Side-chain changes in a minibinder against a Vagococcus YopX family protein

Target, the YopX family protein: MREIKFRGKCILTGDWIYGSLISFDEQCKFIFQGHESASSSTFADLVRNKMVMVEPGSVGQYTGLKDKNGVEIFEGDILCGWIGSHWHSGEDKFEEVVKYDEKTASYNFPAIEVRHGDLRVIGNIFESGEILNDSENPELLETKKSS

Starting binder, 94 residues: MRVYDFERIRAEYDPETRTITVEIKNEKGKVVLTKKINMSGVESVEGIDADLETGLQLAMTEFMQKYSGSPELIQALFDDGRKLFKVLKELVAQ

Computed backbone of the complex, before any changes:
Amino acid sequence: MREIKFRGKCILTGDWIYGSLISFDEQCKFIFQGHESASSSTFADLVRNKMVMVEPGSVGQYTGLKDKNGVEIFEGDILCGWIGSHWHSGEDKFEEVVKYDEKTASYNFPAIEVRHGDLRVIGNIFESGEILNDSENPELLETKKSS
Amino acid sequence: MRVYDFERIRAEYDPETRTITVEIKNEKGKVVLTKKINMSGVESVEGIDADLETGLQLAMTEFMQKYSGSPELIQALFDDGRKLFKVLKELVAQ
């Protein structure tokens, strides 16, 4: 069974919060952090203490897949590598923001290349940083060349 | 008494009572929501962070449930909440 979980950035701290999405509307979203310990707390107390308000635009669903480094792949991640090959040397470079396409009911990347280790997470669209900088991955920014 | 008066949120901290008064403004600058966060009896840094986070989240949530706003106004609310969280947690910890 595919694990269903979400992430979002805490409005107050900027930390990534992982768990169940609770959406009141487009502008008011929380993530409930799952708990393994509930021995001394009521359900109401756990909900109150473990619901974190998140920036609505940062919310993304887990795809159910991990890259070659074991990094869980979420919507909004930047996935990079090569496609069209089951071996290490790919012909076409791939670099895309992970998105779900409702018309095809699928993500915009090939799951087989993820399973074979040809694609990896290099960052996400919500973080200003060196991983997302063109100067750090110039080869990965050449998305496609026709052969 | 320390006062932080941002675009959407104004907060006052009374160190004698260790109480934060949070006021949220509508688009016209009128305060339409007032909440109090009582930090008396909260001694640990973790407790301060947790109670302040919860109190600010509840105030912002109540405002968003009762008052409609443009995406720009909601973003300004979030920005002010973030600024307040940073300054208030240090102030209360003193």
């Amino acid at each position: 069974m595919r694990e269903i979980k979400f992430r979002g950035k805490c409005i107050l701290t900027g930390d990534w919060i992982y768990g169940s999405l609770i959406s009141f509307d487009e502008q008011c979203k929380f993530i409930f952090q799952g708990h393994e310990s509930a021995s001394s707390s009521t359900f109401a107390d756990l909900v109150r203490n473990k619901m974190v308000m998140v920036e609505p635009g940062s919310v993304g669903q887990y795809t159910g897949l991990k890259d070659k480094n074991g990094v869980e792949i979420f919507e909004g991640d930047i996935l990079c590598g090569w496609i069209g090959s089951h071996w290490h040397s790919g012909e076409d470079k791939f670099e895309e923001v992970v998105k779900y396409d409702e018309k095809t009911a699928s993500y915009n990347f090939p799951a087989i290349e993820v399973r074979h280790g040809d694609l990896r997470v290099i960052g996400n669209i919500f973080e200003s940083g060196e991983i997302l900088n063109d100067s750090e991955n110039p080869e990965l920014l050449e998305t496609k060349k026709s052969s | 008494m320390r006062v932080y008066d941002f675009e959407r949120i104004r907060a006052e901290y009374d160190p004698e009572t260790r109480t934060i008064t949070v006021e949220i403004k509508n688009e016209k600058g009128k305060v339409v929501l007032t909440k109090k966060i009582n930090m008396s009896g909260v001694e640990s840094v973790e407790g301060i962070d947790a109670d302040l986070e919860t109190g600010l989240q509840l105030a912002m949530t109540e405002f968003m449930q009762k008052y409609s706003g443009s995406p720009e106004l909601i973003q300004a609310l979030f920005d002010d909440g973030r600024k307040l969280f940073k300054v208030l947690k240090e102030l209360v910890a003193q």

The binder met the target with two helices. On the first, Glu53 and Leu56 lay against target Leu12, Gln57 hydrogen-bonded to the backbone of target Met51 and Met53, and Met60, Thr61 and Met64 covered target strand residues Cys28, Phe30 and Met53. On the second, Ile74 touched target Gln27, Phe78 and Phe85 rested on the target's Ile11–Thr13 loop, and Arg82 paired with target Glu55. All structures and binding outcomes here were computed, and none was measured. Each variant was made from the best design so far, called the parent.

Once E53I, L56Y, I74V and F78V were made, the predicted grip was far looser than the parent's. No reliable pose emerged, leaving the new contacts unknown. Binder Phe78 had spanned target Ile11 and Pro56, and valine may have been too short to do so, although the other changes could also have contributed.

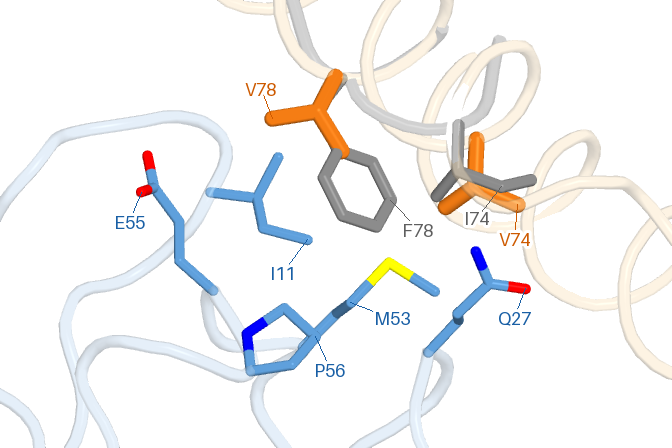
F78V and I74V overlaid on the parent's pose near target Ile11, Gln27 and Pro56, with old side chains gray, new ones orange and target residues blue. Dashes in these pictures mark polar contacts in a single prediction; the description keeps to bonds found in a majority of the models.

For M64F with F78A, predicted binding worsened greatly, and the binder could not be placed with confidence. Its flexible Met64 had fitted against target Cys28 and Met53, where a rigid ring might crowd, while alanine removed the ring that had covered target Ile11 and Pro56.

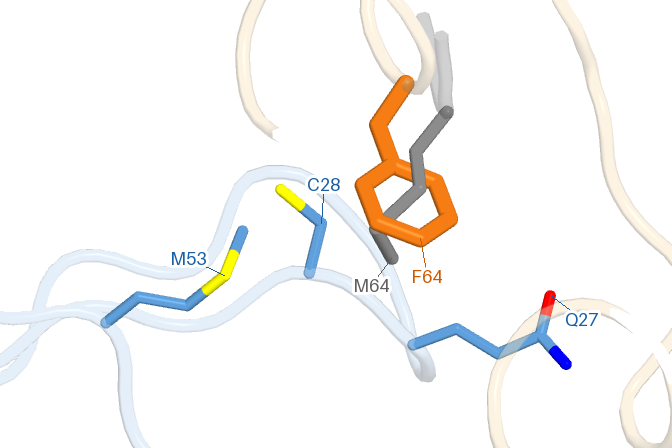
M64F overlaid on the parent's pose beside target Gln27, Cys28 and Met53.

T61F with I74T came out as probably far tighter than the parent. Binder Thr61 had touched only target Phe30, whereas Phe61 also reached Phe24, Cys28, Phe43 and Met53, suggesting that the ring filled a hydrophobic patch. Binder position 74 stayed against target Gln27. Elsewhere, binder Asp51 gained a salt bridge to target Arg48, Pro71 met target Gln27, and Met60 shifted from target Met53 to Ile11. Neither change was tested alone, and both were carried forward in the new parent.

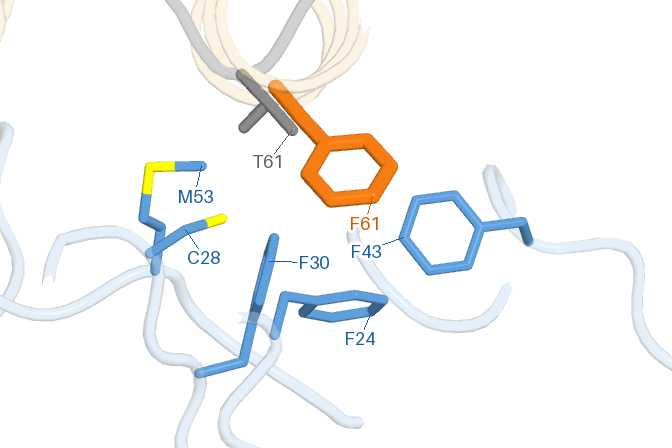
T61F among target Phe24, Cys28, Phe30, Phe43 and Met53.

The Q57M and F78W variant was predicted to engage the target far less strongly than its parent, and gave no trustworthy pose. Methionine could not reproduce the hydrogen bond from binder Gln57 to the backbone of target Met53. Tryptophan may also have been too bulky where binder Phe78 had met target Ile11, Met53 and Pro56.

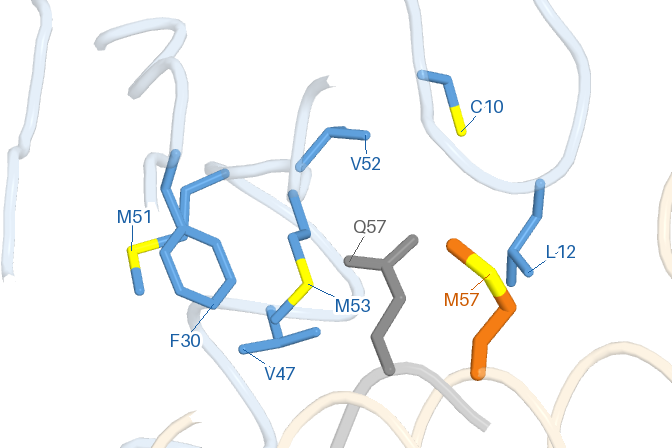
Q57M superimposed on the parent's pose near target Val47, Val52 and Met53.

Carrying G47S and R82I, the modelled complex appeared much less stable than the parent, and its geometry was uncertain. Binder Gly47 had only grazed target Arg48. Binder Arg82, however, had hydrogen-bonded to the target's Ile11 backbone, leaned on its Leu12 and formed a salt bridge with its Glu55. Isoleucine could supply neither polar interaction, a plausible cost.

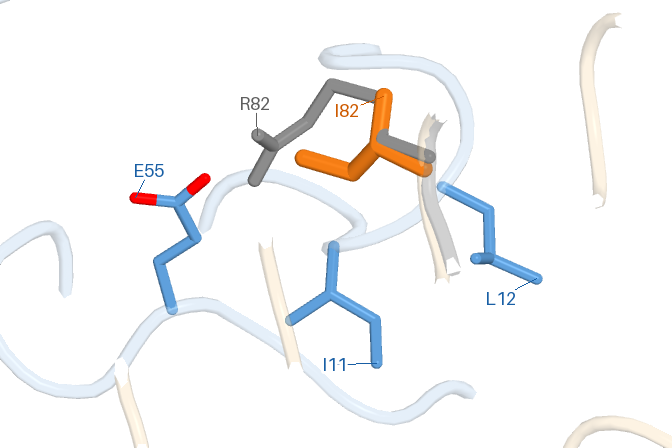
R82I overlaid on the parent's pose with target Ile11, Leu12 and Glu55.

With A50L, L56R, L58Q and M64K in place, the binder was expected to hold far more loosely, and no dependable pose was found. Binder Leu56 had touched target Leu12, Leu58 had lain against target Phe43, Ala44 and Val47, and Met64 against target Gln27, Cys28 and Met53. Charged or polar replacements probably suited these mostly nonpolar surfaces poorly.

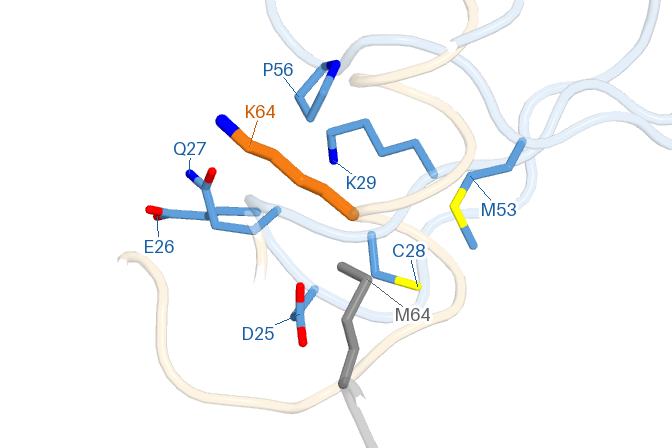
M64K set onto the parent's pose near target Gln27, Cys28 and Met53.

For A50M, D51T, L56M and R82K, the computed consequence was weaker binding. Binder Met50 still only brushed target Arg48, and Met56 kept the contact with target Leu12, but Thr51 lost the salt bridge to target Arg48. Binder Lys82 preserved the pairing with target Glu55 while giving up the target's Ile11 backbone and Leu12, suggesting that positive charge was only part of arginine's contribution.

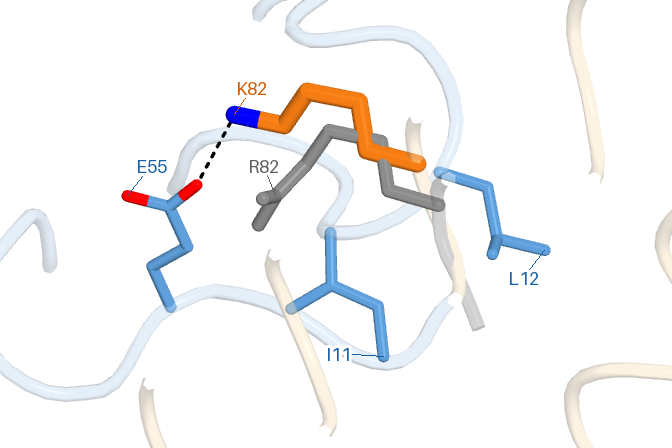
R82K beside target Ile11, Leu12 and Glu55.

G47V, L56Y, M64I and F85M together were flagged as probably far looser than the parent. Without a credible pose, the cause remained open. Binder Leu56 and Phe85 had both lain against target Leu12, so its covering changed on both helices, and branched isoleucine may have fitted target Cys28 and Met53 less well than binder Met64.

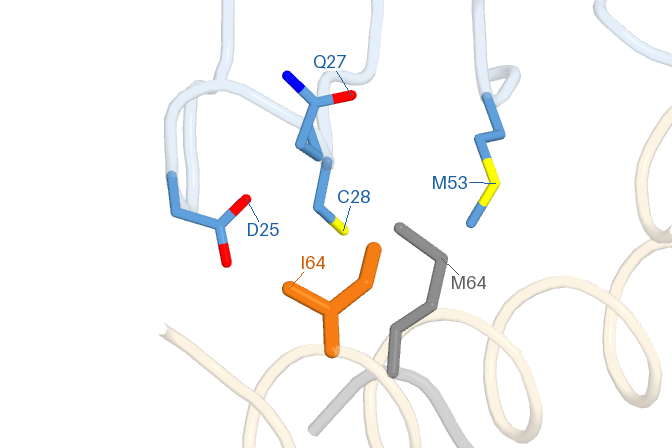
M64I overlaid on the parent's pose near target Gln27, Cys28 and Met53.

The E53K, Q57E, T74F and F78L variant engaged the target far less strongly in the prediction. Much survived: binder Lys53 touched target Leu12, Glu57 kept the hydrogen bond to the target's Met53 backbone, and Phe74 met target Gln27. However, binder position 57 traded target Val47 for Leu12, Leu78 retained target Ile11 without Met53 or Pro56, and Met64 lost target Met53. Thinner packing and altered charges may both have mattered.

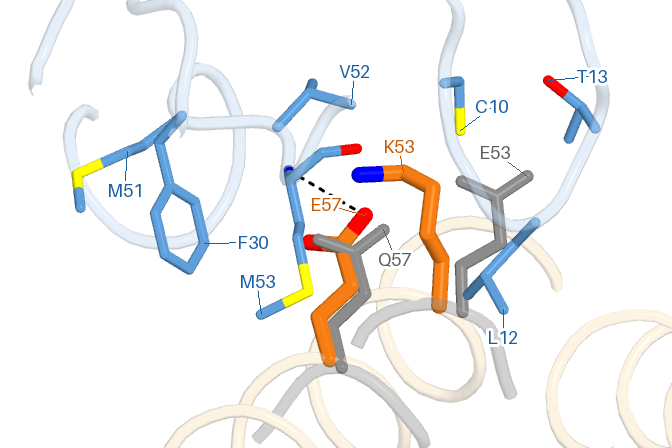
Q57E and E53K near target Leu12, Val52 and Met53.

Carrying L58I and G81L, the computed complex appeared far less stable and had no well-defined arrangement. Isoleucine branches closer to the backbone than leucine, which might have spoiled the fit of binder position 58 against target Phe43, Ala44 and Val47. Alternatively, leucine may not have had room where binder Gly81 had skimmed target Leu12.

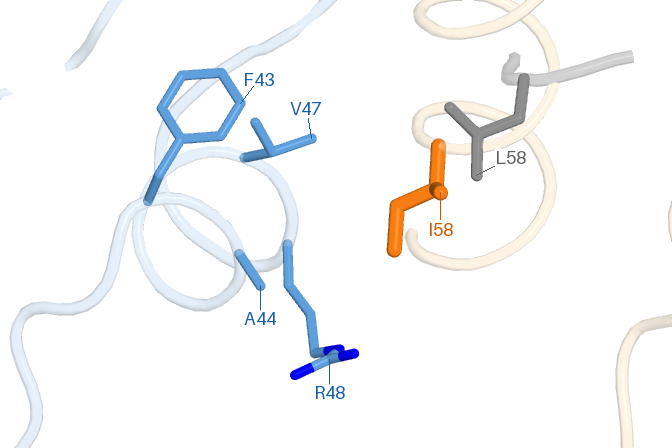
L58I with target Phe43, Ala44, Val47 and Arg48.

Once T54S, Q57D, M64L and F85K were introduced, the predicted hold was far weaker, with no reliable placement. Aspartate may have been too short to reach the target's Met53 backbone as binder Gln57 had. Lysine put a charge where binder Phe85 had covered target Leu12 and Thr13, and serine trimmed binder Thr54, which had rested on target Arg48.

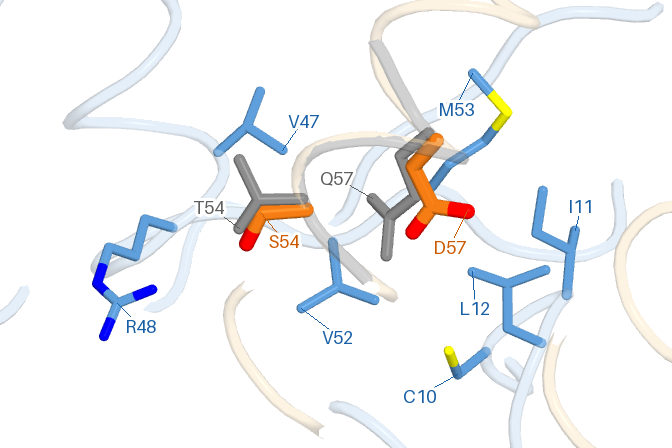
Q57D and T54S superimposed on the parent's pose near target Val47, Arg48 and Met53.

With M1P, I20V, T74I and G81A, predicted binding improved. Binder positions 1 and 20 made no steady target contact before or after, the restored Ile74 touched target Gln27 as threonine had, and Ala81, like glycine, only grazed target Leu12. Binder Met60 exchanged target Leu12 for Met53, while Phe61 lost target Met53 and Met64 lost target Gln27. These contacts did not explain the gain, though alanine might have steadied the second helix. All four changes passed into the new parent.

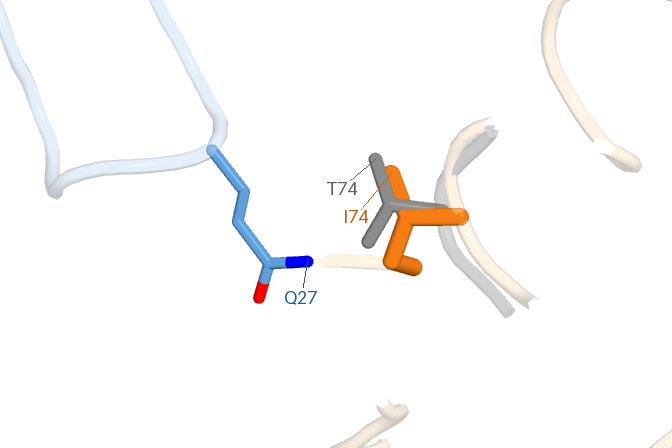
T74I beside target Gln27.

F61R with I74V registered as probably much looser than this parent, and yielded no convincing pose. Arginine brought a charge to the place where binder Phe61 had nestled among target Phe24, Cys28, Phe30 and Phe43. That was a plausible mismatch, but its effect could not be separated from the shortening of binder Ile74.

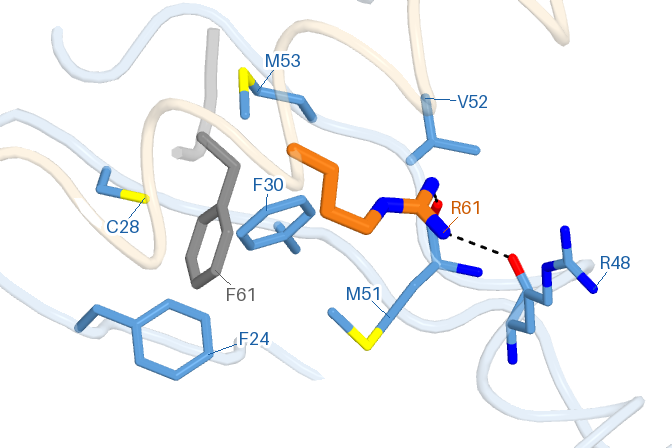
F61R near target Phe24, Cys28 and Phe30.

The D51V, E53K, Q57L and F61T variant was computed to bind far less strongly and could not be positioned reliably. It removed the binder's acid facing target Arg48, its amide facing the target's Met53 backbone and its ring on the aromatic patch. Any of these losses could have contributed.

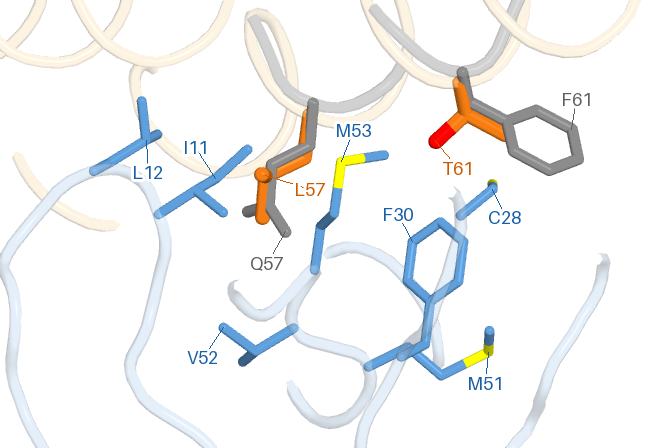
Q57L and F61T with target Cys28, Phe30 and Met53.

Carrying D51T, E53K, Q65P and F85K, the modelled complex looked far less stable than the parent, with its pose unresolved. Lysines replaced binder Glu53 and Phe85 beside target Leu12, and threonine could not keep the salt bridge to target Arg48. Binder Gln65 had scarcely touched target Phe24 and Cys28, but proline there may have distorted the first helix.

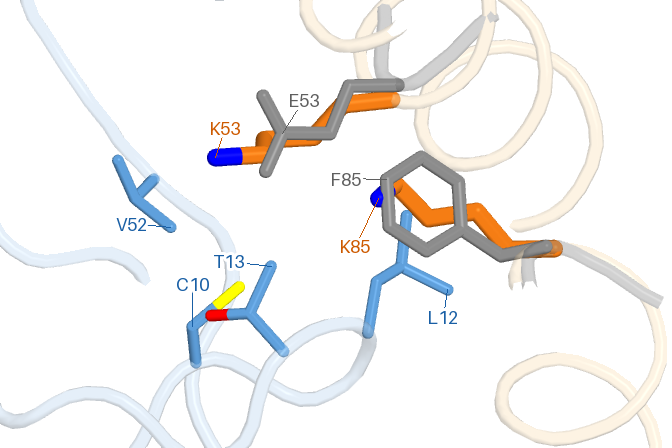
E53K and F85K overlaid on the parent's pose near target Leu12 and Thr13.

The best design overall differed from the start by M1P, I20V, T61F and G81A, with position 74 back at isoleucine. It was predicted to bind far better than the starting binder, through a confidently modelled interface.

Its sequence: PRVYDFERIRAEYDPETRTVTVEIKNEKGKVVLTKKINMSGVESVEGIDADLETGLQLAMFEFMQKYSGSPELIQALFDDARKLFKVLKELVAQ

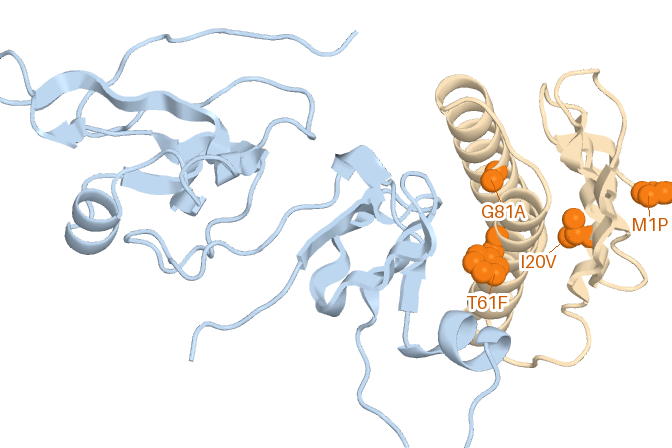
The whole final complex, with the target pale blue, the binder pale orange and side chains that differ from the start as orange spheres.

The predictions favored broad, closely fitted hydrophobic cover, although every variant combined changes and single-position preferences remain inferences. On the binder, this meant an aromatic Phe61 against target Phe24, Cys28, Phe30 and Phe43, Leu58 against the target helix bearing Val47, and flexible Met60 and Met64 around target Met53. Binder Phe78 covered target Ile11 and Pro56, while Leu56 and Phe85 covered target Leu12.

The favored polar anchors were binder Gln57 to the target's Met53 backbone, Arg82 to target Glu55 and the Ile11 backbone, and Asp51 to target Arg48. Binder position 74 accommodated isoleucine or threonine, and position 81 glycine or alanine. The predictions disfavored combinations that put charges on the hydrophobic positions, removed the polar anchors, resized binder Phe78, added bulk at position 81 or placed proline in the first helix.